Designing a minibinder for an ImmA/IrrE family metallo-endopeptidase

This site poses a mixed chemical problem. An exposed strand edge offers backbone groups for hydrogen bonding, while the helix beside it mingles greasy side chains with charged and polar ones. A binder has to cover the nonpolar surface without leaving polar groups stranded.

The target, an ImmA/IrrE family metallo-endopeptidase or one domain of it, has this sequence: MDYDLALRKVLNKGFSYGVGFILESLRADFVSRCIPSQRKIILNTNTDPNKIPFIAGHELGHYVNGDNGICYYTPSSTLQAEAQADNYSVNLMYEIAEEQEIYFSNPIEFANAFSIPSNRLEAVNKLAHKHKSIFYIE

The starting design is a 71-residue minibinder: SPEEIFERAVEATRRGELPKAPRLLVVDEENLPRMGLRVTKSERVGDERVALAEDPDGREWLVLALPLEDN

Co-folded model of the target and the binder:
């Protein structure tokens, strides 16, 4: 997996929404975030590089979904917003794999290649039917 | 120095790698003028552009401007 190429594809998707990306090596506990009012996403690069494309897609998901920093009034609405942002990023990772013609034996291998969290495997499996072309036909 | 950071960024961009800098803005070239930065130096690398810029507070930025892809 070429993680720099995958990241560039996520950034380019953000450009279609007018988003700019700030890449900084910050404290390890600094959570990457979107600042929709400024059309910017801050990506903390002080992490495993193979996780960055999915994290970037997650933040772009917040931007696209309209999660404007105060959408987290309750624990359940926070969990739903996080899940929707993760689902956005999962679908984007599928599209990147299709565009790059990268093939996998099964959805678990796909998830591992993109460092998708294990609690999102249900979303990976549900979206697999929409993206059958990246799985071996055999 | 800014000049050393700029030259290393140009080299990284030639290799298809994202440059490393204390402050890196990655944006499409059409949106760069809207970012409130004054470009002081730039160099084209293939379809991409590497630039040094200043924000209104005088802080220095490295900028990578990428083409918007059809997709």
């Amino acid at each position: 997996m070429d993680y720099d190429l995958a990241l560039r594809k996520v950034l380019n998707k953000g450009f279609s929404y007018g988003v700019g990306f700030i890449l900084e090596s910050l404290r390890a506990d600094f959570v990457s975030r979107c600042i929709p009012s400024q059309r910017k996403i801050i990506l903390n690069t002080n992490t495993d590089p193979n996780k960055i494309p999915f994290i970037a897609g997650h933040e772009l998901g917040h931007y696209v979904n309209g999660d404007n920093g105060i959408c987290y009034y309750t624990p359940s609405s926070t969990l739903q917003a996080e899940a929707q942002a993760d689902n956005y990023s999962v679908n984007l990772m599928y599209e990147i794999a299709e565009e790059q013609e990268i093939y996998f034996s099964n959805p678990i291998e796909f998830a591992n290649a993109f460092s998708i969290p294990s609690n999102r495997l249900e979303a990976v499996n549900k979206l697999a039917h929409k993206h059958k072309s990246i799985f071996y036909i055999e | 120095s800014p000049e050393e950071i700029f030259e290393r960024a140009v080299e990284a961009t030639r290799r298809g790698e994202l440059p490393k800098a204390p402050r890196l803005l990655v944006v499409d070239e059409e949106n760069l003028p809207r970012m409130g930065l004054r470009v002081t130096k730039s160099e084209r690398v293939g379809d991409e552009r590497v630039a040094l810029a200043e924000d209104p507070d005088g802080r220095e930025w490295l900028v990578l401007a990428l083409p918007l892809e059809d997709n």

All structures and outcomes here are computer predictions rather than measurements, and real binding may differ. Each step changes the binder and is compared with the best design so far.

Step 1. Binder M35, in the second helix, only grazes target K40. What does M35F do?

Prediction: The replacement is predicted to be helpful and is carried forward. F35 rests against target G20 and K40, and binder V27 also meets G20. Glycine has no side chain, so it probably leaves a flat patch that a ring covers well.

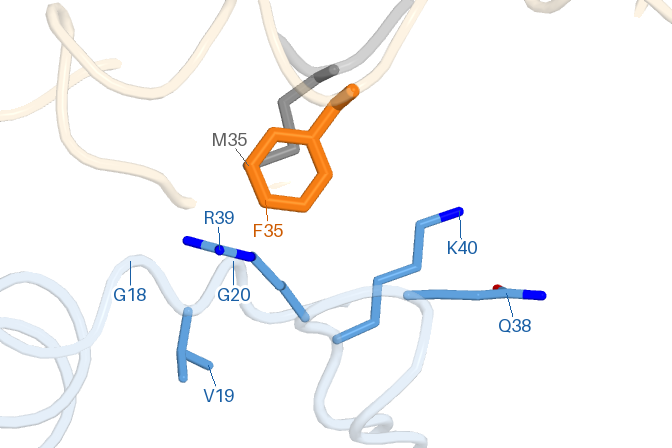
M35F near target G20, R39 and K40, with the old side chain gray, the new one orange and target residues blue. Here and below, any dashes link polar atoms that lie close in one sampled model; the text goes by what most predictions agree on, which may be fewer bonds.

Step 2. Binder V26, in the first strand, lies against target L11 and L23 and forms a backbone hydrogen bond with F21. How does V26A fare?

Prediction: It is predicted to be harmless, but is not kept. Alanine gives up the leucine contacts and retains the bond to F21, suggesting that the backbone matters more here than the side chain.

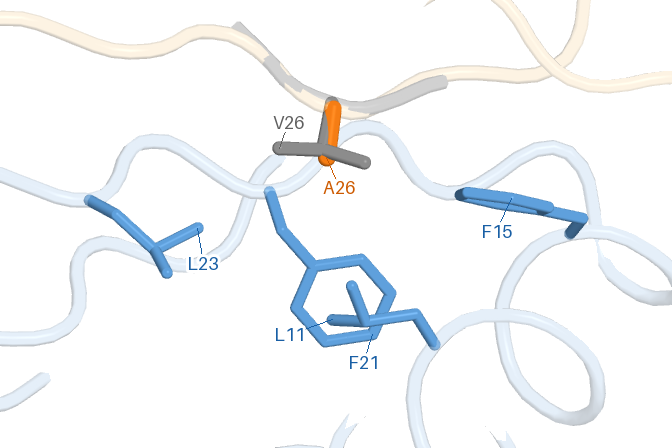
V26A with target L11, F15, F21 and L23.

Step 3. Binder D28, further along that strand, sits against target F15. What follows from D28M?

Prediction: The predicted effect is neutral, and aspartate stays. M28 also touches F15, but binder L68 loses contact with that ring, so the greasier side chain may simply trade one contact for another.

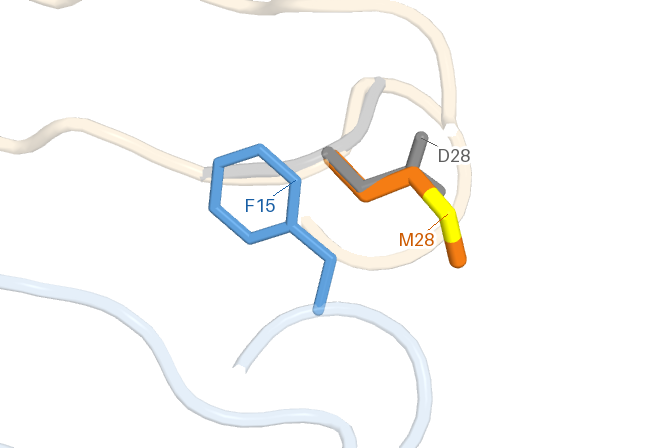
D28M beside target F15.

Step 4. With binder D28 still against target F15, what about D28S?

Prediction: This design outperforms the best design so far in silico and takes its place. S28 keeps the F15 contact, and binder N31 now reaches target G18. Since methionine also removes the charge without helping, serine's small size may be what lets the neighbours settle.

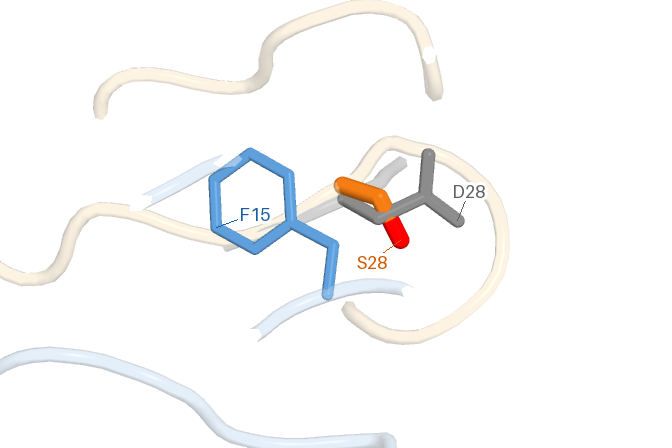
D28S beside target F15.

Step 5. Binder N71, the last residue, hydrogen bonds to target E99. What is the effect of N71D?

Prediction: The replacement is predicted to be tolerated, with no gain, and is set aside. D71 only brushes E99, as might be expected of two acids. The lost bond, at a probably mobile chain end, seems to count for little.

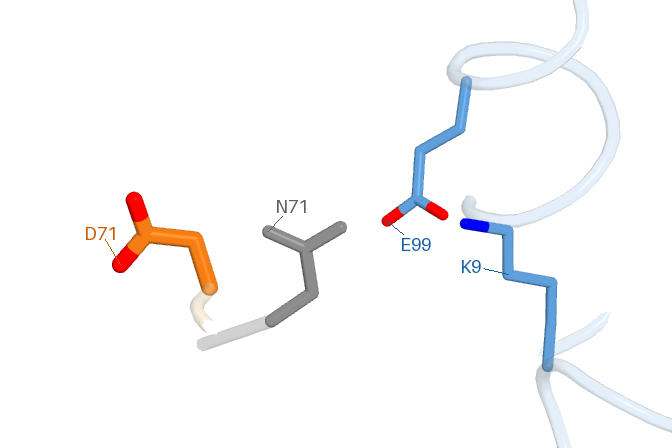
N71D with target K9 and E99.

Step 6. Binder L64, in the fourth strand, has no lasting contact with the target. Does L64F change the outcome?

Prediction: The design performs about the same in silico, so leucine remains. F64 reaches target R8, but binder L18 loses its contact with target L7. The gain and the loss may cancel.

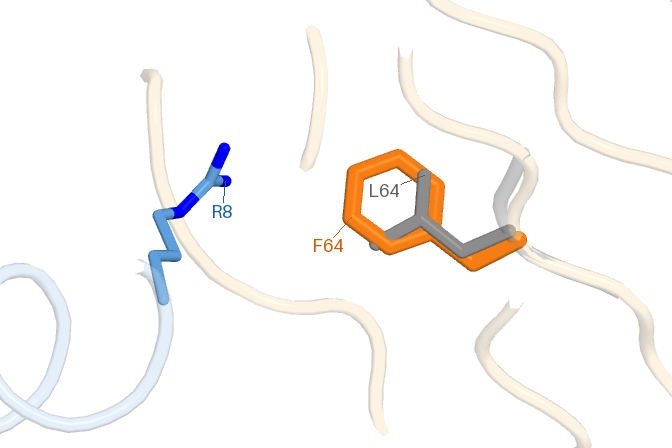
L64F beside target R8.

Step 7. Binder I5, in the first helix, makes no consistent target contact. Binder L24, in the first strand, meets target L23 through both its side chain and a backbone hydrogen bond. How does I5V+L24V fare?

Prediction: The pair is predicted to be advantageous, and both replacements are carried forward. V5 stays clear of the target, and V24 keeps only the backbone bond. Binder P22 gains a backbone bond to target S25, and binder R23 settles against target I22. Valine favors strands and may help extend the pairing, but neither replacement can be credited alone.

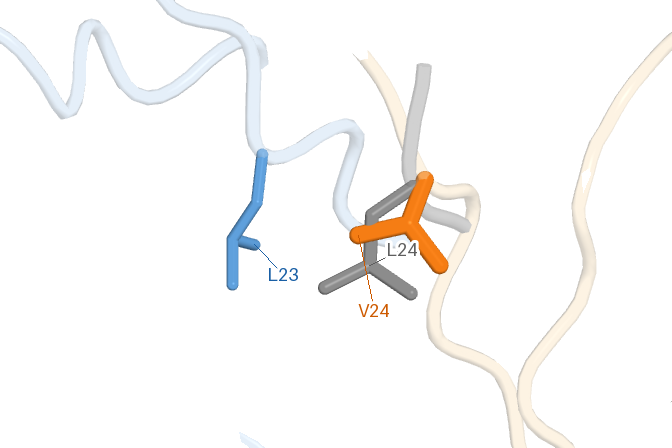
L24V beside target L23.

Step 8. Binder P67, in the tail loop, hydrogen bonds through its backbone to target N12. What happens with P67G?

Prediction: The replacement is predicted to be very harmful and is dropped. G67 holds no stable contact with the target. Glycine has the same carbonyl to offer, so proline's rigid ring is probably what aims that group at N12.

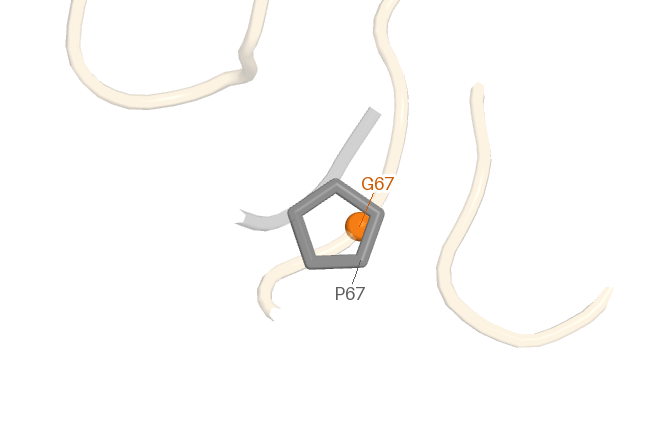
P67G, with no target residue close enough to be drawn.

Step 9. Binder R23, in the first strand, lies along target I22 and E24. What does R23Q do?

Prediction: The predicted effect is negative, and arginine stays. Q23 keeps both contacts and even adds a hydrogen bond to E24, so the contacts do not explain the result. Losing a positive charge near that acid is one possible cause.

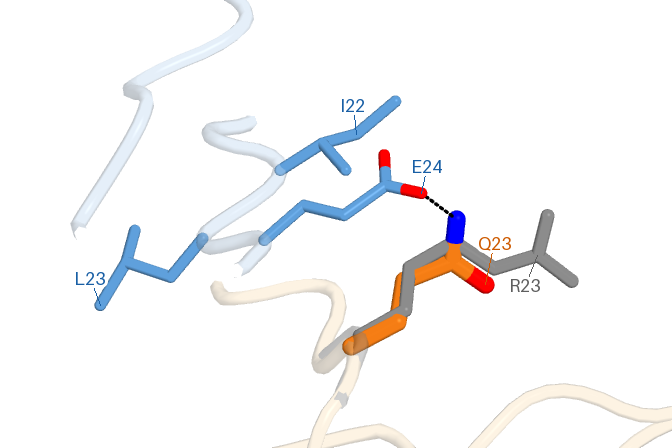
R23Q with target I22, L23 and E24.

Step 10. Binder L18, in a loop, now leans on target D4 and R8. How does L18I compare?

Prediction: It underperforms by a wide margin in silico and is discarded. I18 touches target L7 and R8, while the binder loses the P22 bond to target S25 and the R23 contact with target I22. Branching closer to the backbone may shift the loop and disturb the neighbouring strand pairing.

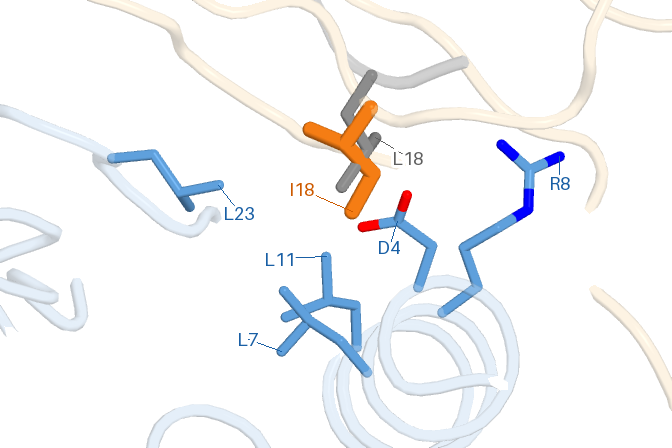
L18I with target D4, L7, R8, L11 and L23.

Step 11. Binder L25, in the first strand, covers target G20. Binder E69, in the tail, forms a salt bridge with target K9, and both touches N12 and bonds to it through its backbone. What comes of L25V+E69R?

Prediction: The pair is predicted to be severely damaging, and neither replacement is kept. V25 leaves G20 and only skims target F21 and I22. R69 still touches N12, but loses the bond and the salt bridge and sits near the positive target R8. Binder N31 also loses a hydrogen bond to the backbone of target F15. Charge repulsion, poorer packing or both could be responsible.

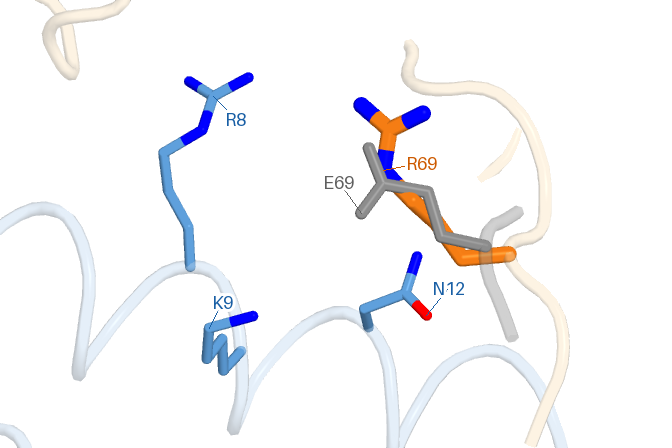
E69R with target R8, K9 and N12.

Step 12. Binder E69 again starts out paired with target K9 and bonded to N12. What about E69Y alone?

Prediction: It is predicted to be harmless, though no improvement, so glutamate stays. Y69 loses the salt bridge but preserves the backbone bond and packing with N12. The K9 pairing therefore appears dispensable, at least with tyrosine here.

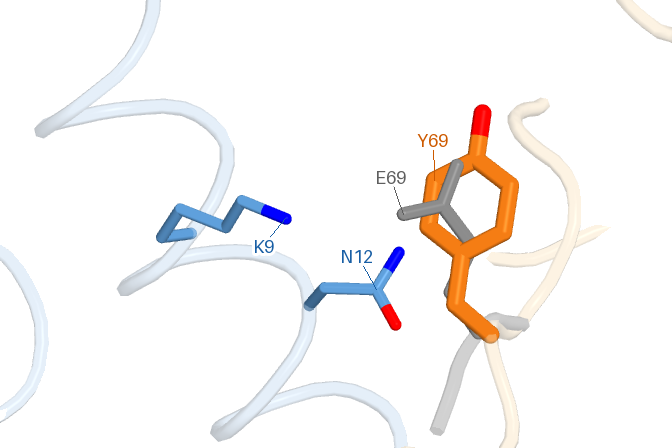
E69Y with target K9 and N12.

Step 13. Binder V24 has a backbone bond to target L23, and binder E69 engages target K9 and N12. How does V24M+E69N fare?

Prediction: The predicted effect is negative, and the pair is dropped. M24 adds packing on L23, while N69 holds N12 but not K9. The binder also loses the backbone bond from G16 to target R8, the L18 contact with R8 and the P22 bond to target S25. Bulk at position 24 may displace the nearby loop, although the two replacements cannot be separated.

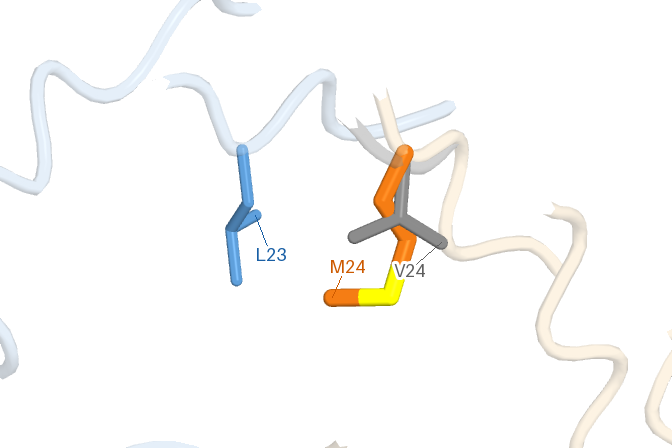
V24M beside target L23.

Step 14. Binder N31, in the second helix, hydrogen bonds to the backbone of target F15 and touches G18. What is the result of N31I?

Prediction: The replacement is predicted to be harmful and is not retained. I31 touches target F15, G18 and V19 but cannot make the bond, and binder R23 and L25 lose their contacts with target I22 and G20, respectively. Extra nonpolar contact apparently does not repay leaving a backbone group without its partner.

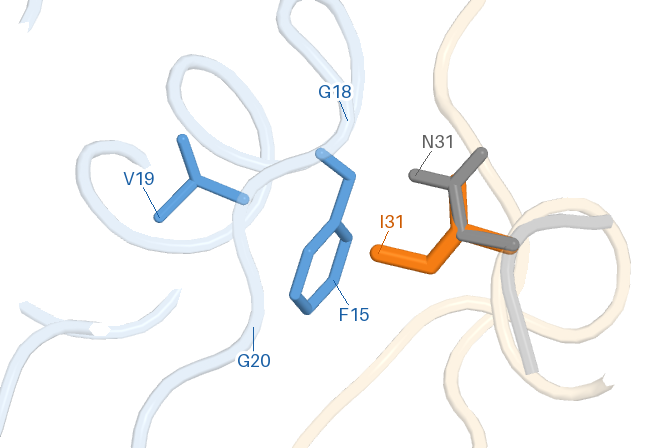
N31I with target F15, G18, V19 and G20.

Step 15. Binder V27, in the first strand, makes light contact with target F15 and G20. What does V27R do?

Prediction: The design underperforms badly in silico, and valine stays. The binder can no longer be placed reliably on the target, so there are no new contacts to interpret. A long, charged side chain may not fit this largely nonpolar spot.

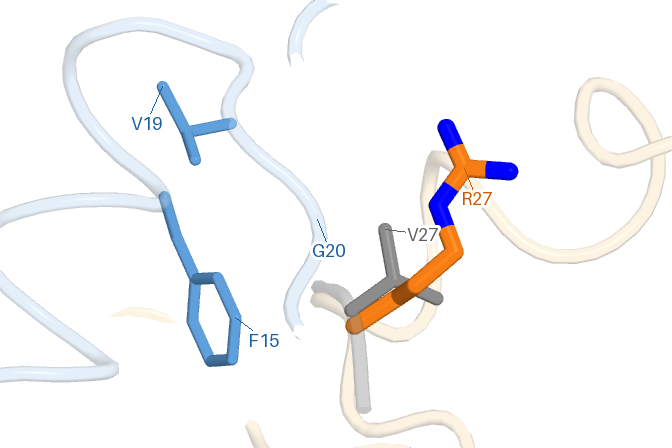
V27R with target F15, V19 and G20.

Step 16. Binder P67 still has its backbone bond to target N12. How does P67L fare?

Prediction: The predicted effect is strongly negative, so proline remains. L67 finds no lasting contact. The bonds from binder E69 to target N12 and from binder P22 to target S25 disappear, as does the R23 contact with target I22. Glycine and leucine both fare poorly, which points to proline's backbone restraint rather than its bulk.

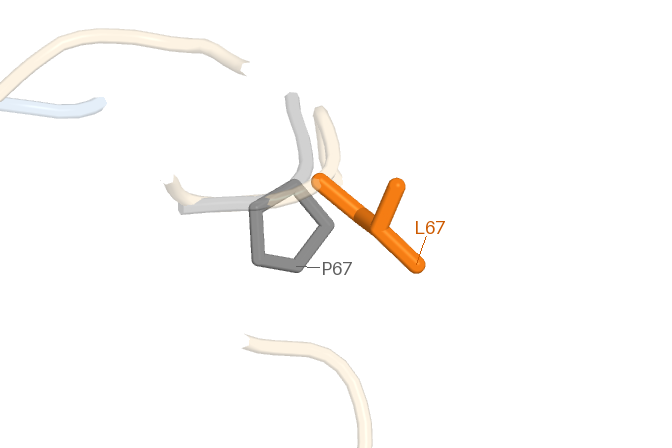
P67L, with no target residue near enough to be drawn.

The best design overall comes from step 7 and carries I5V+L24V+D28S+M35F. It far outperforms the starting design in silico, and its interface is predicted with confidence.

Its sequence is: SPEEVFERAVEATRRGELPKAPRVLVVSEENLPRFGLRVTKSERVGDERVALAEDPDGREWLVLALPLEDN

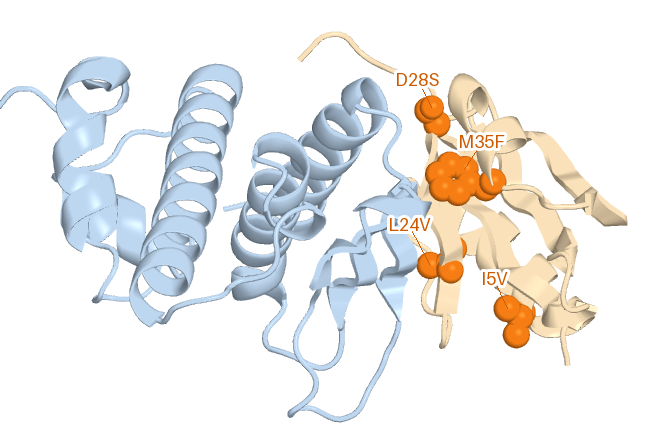
The final complex, with the target pale blue, the binder pale orange and the side chains that differ from the start as orange spheres.

What does this target want from a binder? The predictions favor backbone pairing along its exposed strand, with binder P22, V24 and V26 bonded to target S25, L23 and F21. On the binder, they favor an aromatic ring at 35 over target G20 and K40, a small polar residue at 28 beside target F15, and a hydrogen-bonding side chain at 31. They also favor leucine at 18, arginine at 23, a compact nonpolar residue at 27 and proline at 67, whose backbone joins that of position 69 in holding target N12. Binder positions 26, 64 and 71 look more forgiving, and 69 accepts tyrosine.

The predictions argue against replacing binder P67, putting isoleucine at 18 or 31, glutamine at 23 or arginine at 27. Less certainly, since they come from paired replacements, they discourage a bulky 24, a shortened 25 and a positive charge at 69. Throughout, they favor preserving backbone hydrogen bonds over merely adding side-chain contact.